The target is a putative S-adenosylmethionine-dependent methyltransferase from Lactobacillales.

Target sequence: MANLDLQFADKRKYDHVLDIGVGNGATTKYISTHFFCNSIIGIDISEKAIEQAKTKNLENNIRFEKRDIKETQYPSESFELICAFQNHFHWEDLHQSFLEIKRIMSKDGILL

Starting nanobody, numbered sequentially along the chain: EVQLVESGGGLVQAGGSLRLSCVASGIIESNSMMAWYRQPPGNERDWVATILRSSTKYADSVKGRFTVSRDNAKNTLYLQMNSLEPEDTATYYCWDSSSEIWGQGTLVTVSS

Co-folded model of the target and the binder:
Amino acid sequence: MANLDLQFADKRKYDHVLDIGVGNGATTKYISTHFFCNSIIGIDISEKAIEQAKTKNLENNIRFEKRDIKETQYPSESFELICAFQNHFHWEDLHQSFLEIKRIMSKDGILL
Amino acid sequence: EVQLVESGGGLVQAGGSLRLSCVASGIIESNSMMAWYRQPPGNERDWVATILRSSTKYADSVKGRFTVSRDNAKNTLYLQMNSLEPEDTATYYCWDSSSEIWGQGTLVTVSS
């Protein structure tokens, strides 16, 4: 599945969406316009990326938070859609990151 | 800079109700994810309920009995607890995603 198949993925409405590795916020905005989303949180470990994303996106339903995907501290089963389009995980980080993603994804959630 | 203060705990008979409050001092971003957790005596802290915007989620053990709500104007998170059972005995904590801070907790004791 290519990283640009968002328009073909699902017409389901998602309450809570997480976008991992947001950079300047462009991907998070793309998700907000191509999926039916009540709320989107975008996360990145880079404080600069989060500040830039906040400046470029003032929409009420989009939030950006500085977080490490290995230990987000979000409650379990918080997100129905998790997107990780532009992430480059190290080998060790990959294992821990997927464990955390599995923890915070709802039972019927989708990882793209 | 932000503090969370839980209140409303106490001793109640099984079948009774309590309403917990969590008041934030300082600035909390509206629409942050907020949650209630509880720690039974001698046990680990367990997730209870989450609210993000208008969407709520509950642990199976409390679903149908507990209701989480939030008043952004008062910086207050609420937990309405009905049909209380002895197994609900715990210290209840609130958590806020934007500040990543926990409160000190409020004790709820449910007697049989």
């Amino acid at each position: 599945m290519a990283n640009l198949d968002l328009q073909f993925a699902d017409k389901r409405k998602y309450d809570h969406v997480l976008d991992i590795g947001v950079g300047n916020g462009a991907t998070t905005k793309y998700i907000s316009t191509h999926f039916f989303c009540n709320s989107i949180i975008g996360i990145d470990i880079s404080e600069k990326a989060i500040e830039q994303a906040k400046t470029k996106n003032l929409e009420n339903n989009i939030r950006f938070e500085k977080r490490d995907i290995k230990e987000t501290q979000y409650p379990s089963e918080s997100f129905e859609l998790i997107c990780a389009f532009q992430n480059h995980f190290h080998w060790e980080d990959l294992h821990q990151s997927f464990l955390e993603i599995k923890r915070i994804m709802s039972k019927d959630g989708i990882l793209l | 800079e932000v503090q969370l203060v839980e209140s409303g705990g106490g001793l109640v008979q099984a079948g009774g109700s309590l309403r917990l409050s969590c008041v934030a001092s300082g600035i909390i971003e509206s629409n942050s994810m907020m949650a209630w957790y509880r720690q039974p005596p001698g046990n680990e802290r367990d997730w209870v309920a989450t609210i993000l915007r208008s969407s709520t989620k509950y642990a199976d053990s409390v679903k149908g009995r507990f209701t989480v709500s939030r008043d952004n104007a008062k910086n207050t998170l609420y937990l309405q607890m009905n049909s209380l059972e002895p197994e609900d005995t715990a210290t209840y904590y609130c958590w806020d995603s934007s500040s990543e801070i926990w409160g000190q907790g409020t004790l709820v004791t449910v007697s049989s």

Every structure and binding outcome here is computed, not measured in an experiment.

Here L52S, R53Y and K57N, all in the nanobody's CDR2, are examined. L52 packs on target H16 and S39, R53 hydrogen-bonds to target S39 and the N38 backbone, and K57 forms a salt bridge with target E80. Predicted binding is greatly diminished, with no reliable pose. Giving up hydrophobic bulk and two positive charges at once may be too much, and the starting design remains the incumbent.

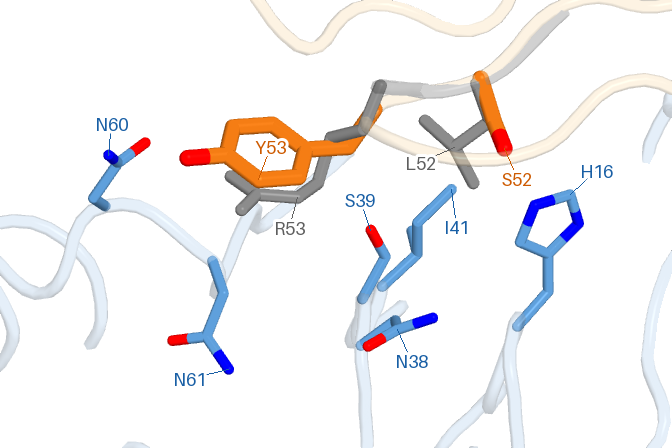
R53Y and L52S, overlaid on the earlier pose near target H16, S39 and N61, with old side chains gray, new ones orange and target residues blue. In every panel, a dashed line is a polar contact in that particular model; a bond that most other predictions lack is treated as absent in the text.

The next variant combines K57Y with W95L in CDR3. K57 pairs with target E80, while W95 lies against target Q73, Y74 and P75. As a result of these edits, much of the predicted affinity is lost, and the binder has no dependable placement. Tyrosine cannot replace the charge and leucine covers less surface than tryptophan, so either could be responsible.

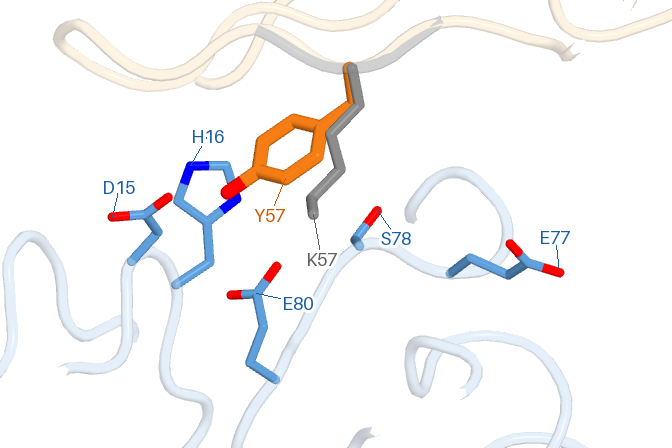
K57Y, overlaid on the earlier pose near target S78 and E80.

S97E and E100W both change CDR3, where S97 hydrogen-bonds to target E65 and R67, and E100 makes a salt bridge with that same arginine. Honestly, this mutant looks like a big step backward in the prediction. No convincing complex forms, plausibly because one edit puts an acid beside target E65 and the other removes the acid that suits R67.

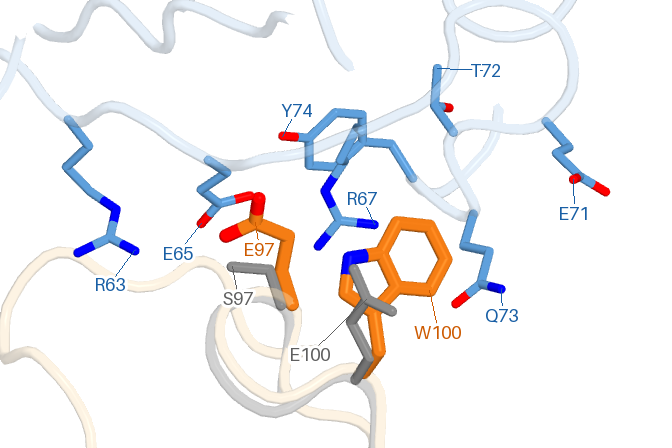
E100W and S97E, overlaid on the earlier pose near target E65 and R67.

Here S32R, S55R and S98Y are examined, one in each CDR. S32 and S98 only graze target R63, but S55 hydrogen-bonds to target D15 and H16. Modelled binding is sharply reduced and the pose is uncertain. Three small residues become large ones, so crowding is a reasonable guess.

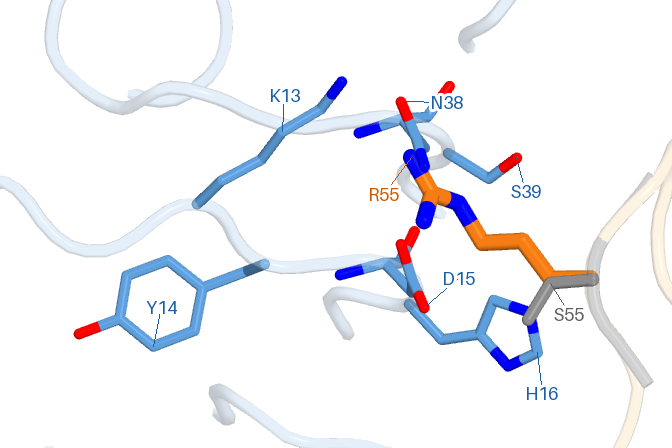
S55R, overlaid on the earlier pose near target D15 and H16.

S55Y on its own replaces the serine that sits against target D15 and H16. Predicted affinity falls steeply as a result, leaving no trustworthy pose. Tyrosine keeps a hydroxyl but carries it much farther from the backbone, which probably puts the serine's short hydrogen bonds out of reach.

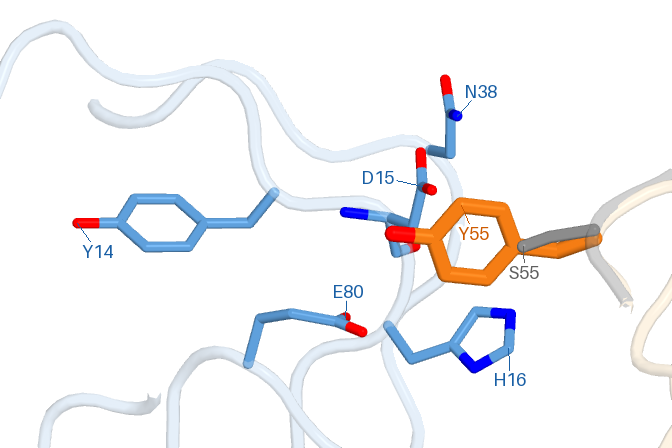
S55Y, overlaid on the earlier pose near target D15 and H16.

Another variant carries E29R, S55W and S98K. E29, in CDR1, forms a salt bridge with target R63, S55 bonds to target D15 and H16, and S98 brushes target R63 and E65. This mutant looks far worse in the model and finds no settled position. New positive charges near target R63 could repel it, although the bulk at 55 might be enough by itself.

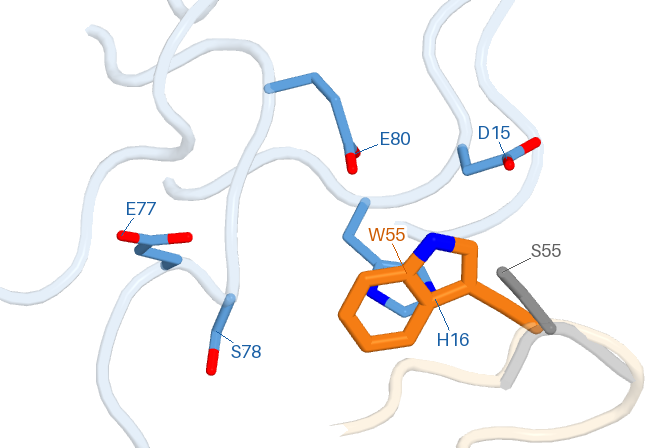
S55W, overlaid on the earlier pose near target D15, H16 and E80.

Here N31D and S97R are examined. N31, in CDR1, rests on target R63, and S97 bonds to target E65 and R67. Binding is predicted to be much weaker, with no clear docking arrangement. On paper each new charge has a partner, but an arginine at 97 would also have to fit beside target R67.

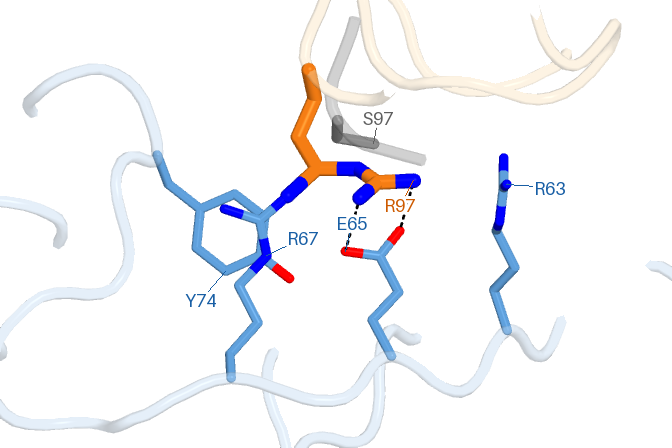
S97R near target E65 and R67.

L52P, S97I and S98Y replace the leucine on target H16 and S39, the serine bonded to target E65, and its lightly contacting neighbor. Together they cost a great deal of computed affinity, and the pose is unresolved. Proline may distort CDR2, and isoleucine has no hydroxyl to offer E65.

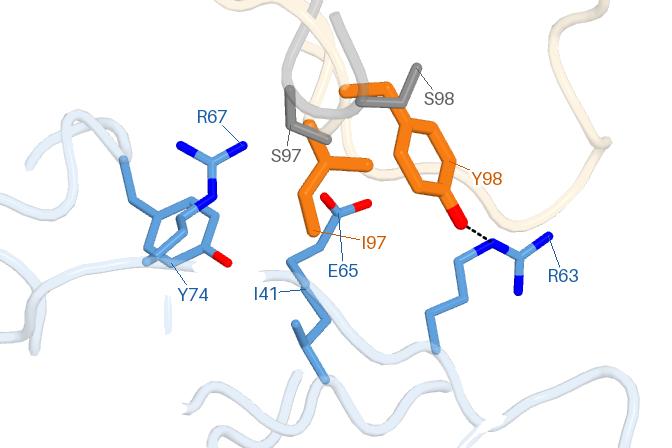
S97I and S98Y near target R63, E65 and R67.

R53G comes paired with S97Y. R53 reaches target N38, S39 and N61, while S97 contacts target E65 and R67. The prediction makes this a major step backward, without a credible complex. Glycine removes a contacting side chain and tyrosine may overfill the serine's space, but their effects can't be separated.

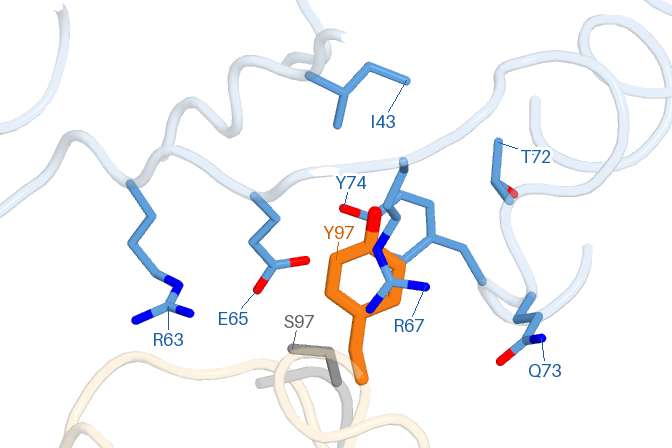
S97Y, overlaid on the earlier pose near target E65 and R67.

Here S55L alone is examined, again at the serine bonded to target D15 and H16. Predicted binding is heavily diminished, and no pose can be trusted. Taken with S55Y, this suggests that the site wants a small polar residue and that extra hydrophobic surface doesn't compensate.

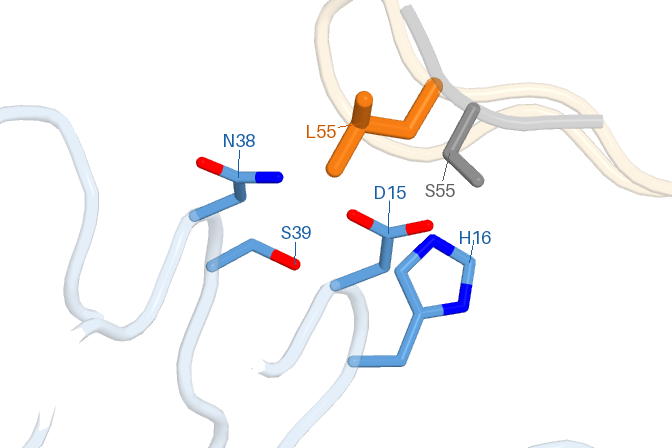
S55L near target D15 and H16.

E100D shortens the CDR3 acid that packs on target R67 and pairs with its charge. As a result, predicted affinity is gained, and this variant becomes the incumbent. D100 keeps the salt bridge without the packing. Elsewhere, binder E29 gains a salt bridge with target K54, and binder S55 stops packing on target D15. A shorter, less flexible acid may hold the arginine at a lower entropic cost, though the contacts alone don't establish that.

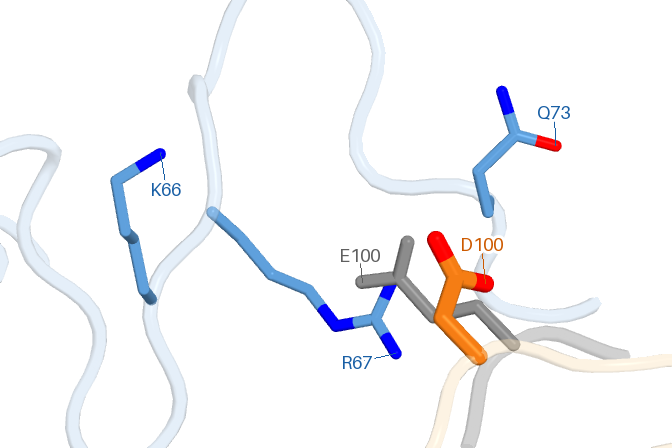
E100D near target R67 and Q73.

E29D, L52W and R53Y go onto that new background. In the incumbent's model, E29 pairs with target K54 and R63, L52 packs on target H16, S39 and I41, and R53 touches target S39 and N61 and bonds to the N60 backbone. This mutant looks like a step backward in predicted binding, so the incumbent stays.

W52 extends to target F79 and Y53 keeps the N60 bond, but D29 pairs only with R63. Binder N31 loses its hydrogen bonds to target N60 and R63, and binder S55 loses its bond to target H16. The added packing apparently doesn't repay those polar losses.

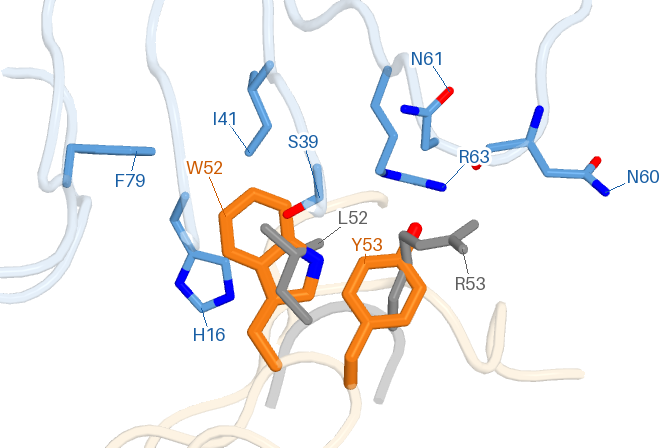
L52W and R53Y near target H16, S39, N60 and F79.

Here M33Y and S97I are examined. M33, in CDR1, sits on target Y74, P75 and F79, and S97 still bonds to target E65 and R67. Computed binding drops drastically, with no well-defined pose. A rigid ring may not fit where flexible methionine does, but S97I also removes a hydrogen-bonding hydroxyl.

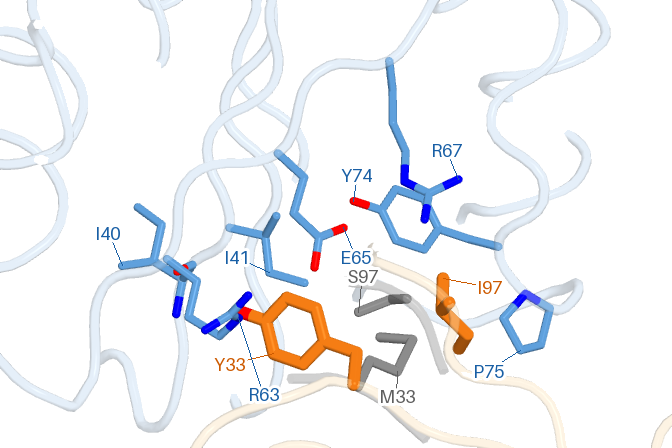
M33Y and S97I, overlaid on the earlier pose near target E65, Y74 and P75.

R53F, S55D and K57I rework CDR2. R53 bonds to the target's N60 backbone, S55 to target D15 and H16, and K57 pairs with target E80. The result is a large loss of expected affinity and an undetermined binding mode. An aspartate near target D15, with the lysine gone, probably leaves too much negative charge facing this acidic edge.

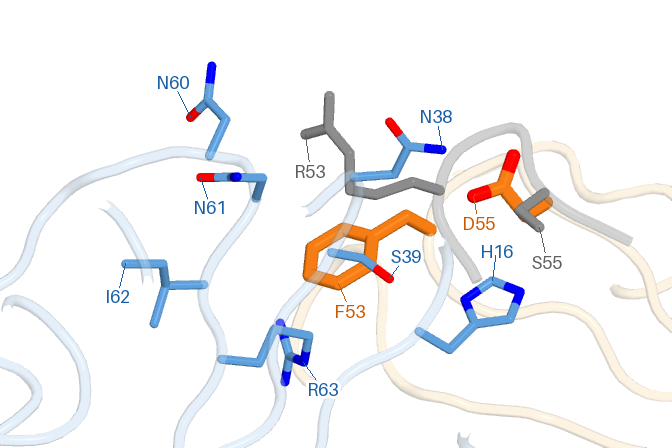
R53F and S55D near target H16, S39 and N60.

T50I and R53Y also lie in CDR2. T50 makes only glancing contact with target P75, while R53 packs on target S39 and N61 and bonds to the N60 backbone. Honestly, this mutant looks like an improvement in the prediction, and it takes over as the incumbent.

I50 packs on target P75 and S78, and Y53 lies against target N60 and N61. Framework residue W47 gains hydrogen bonds to target S76, although binder S55 loses its bond to target H16 and binder W95 leaves target Q73. Swapping threonine's hydroxyl for hydrocarbon plausibly suits the proline ring, but neither edit is tested alone. R53Y also appears in two losing variants, so its value may depend on its neighbors.

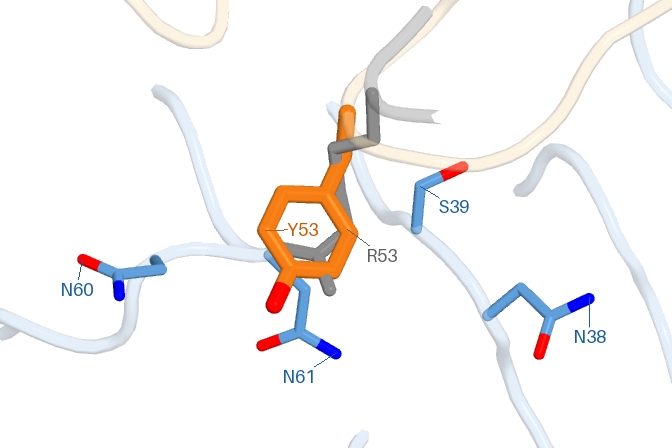
R53Y near target N60 and N61.

Here E29D and L52W are examined with I50 and Y53 already in place. E29 pairs with target K54 and R63, and L52 packs on target H16, S39 and I41. Predicted binding is diminished, and the incumbent holds.

D29 gives up K54, while W52 spreads onto target I40 and F79. Meanwhile binder M33 loses target I41 and binder I50 loses target S78. The tryptophan may be gaining its contacts at the expense of nearby side chains.

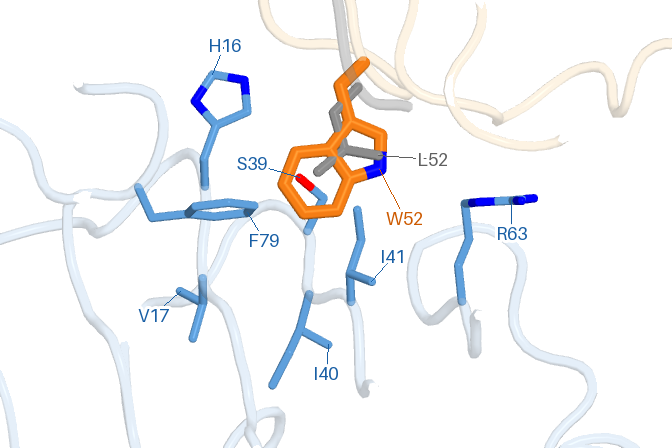
L52W near target H16, I40, I41 and F79.

The next variant combines E29D and L52W with S32G. The incumbent's E29 and L52 make the contacts just described, and S32, in CDR1, only skims target R63. As a result of the three edits, predicted affinity is gained, and all are carried forward.

D29 pairs with target R63, and G32 still makes little contact. W52 now lies on target H16, S39 and S78, away from I41 and F79. Binder N31 packs on target N60 and bonds to it in place of its backbone, and binder M33 picks up target Y74, though I50 again loses target S78. S32G is the only difference from the previous variant, so it accounts for the reversal in this background. Its effect is probably indirect, with glycine giving CDR1 the room or flexibility to settle alongside the tryptophan.

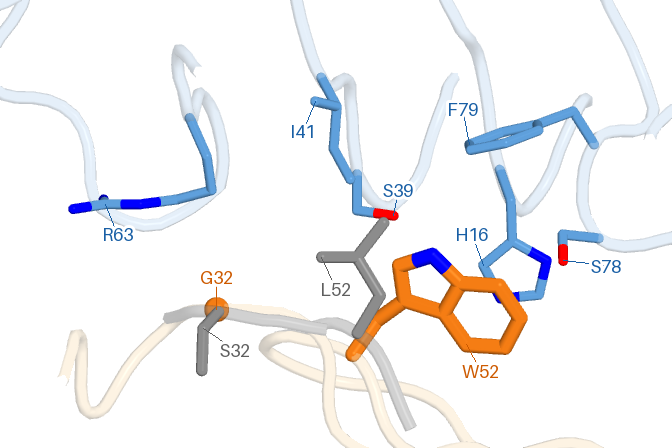
L52W and S32G near target H16, S39, R63 and S78.

That variant is the best overall. It carries E29D, S32G, T50I, L52W, R53Y and E100D, has a confidently modelled interface, and is predicted to bind far better than the starting design.

Final sequence: EVQLVESGGGLVQAGGSLRLSCVASGIIDSNGMMAWYRQPPGNERDWVAIIWYSSTKYADSVKGRFTVSRDNAKNTLYLQMNSLEPEDTATYYCWDSSSDIWGQGTLVTVSS

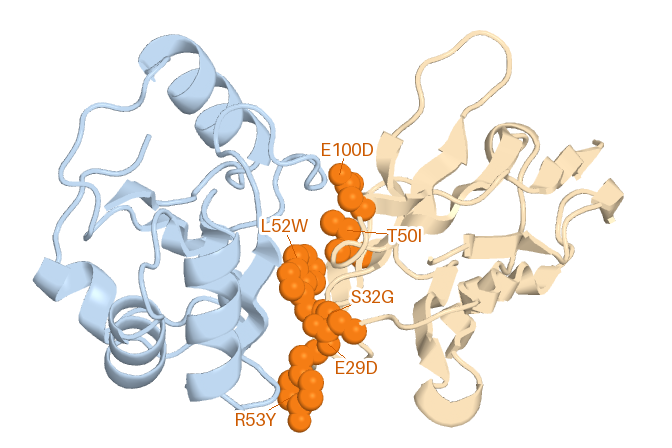
The whole final complex, with the target pale blue, the binder pale orange and the changed side chains as orange spheres.

For this target, the predictions favor a hydrophobic center around its P75, covered by binder M33, Y37, W47, I50 and W95. Around that center they favor matched charges: acids at binder 29 and 100 for target R63 and R67, and lysine at 57 for target E80. The shorter aspartate is preferred at 100. Binder N31 and Y53 supply polar contacts and packing around target N60, while tryptophan at 52, over target H16 and S39, comes out ahead only with glycine at 32.

The predictions also favor keeping serine at binder 55, facing target H16, and at 97, facing target E65 and R67. Every variant that replaces either one fares far worse, though only at 55 do single edits isolate the effect. The things to avoid are bulk at those two small polar sites, like charges facing each other, and the assumption that a larger side chain helps simply because it touches more of the target.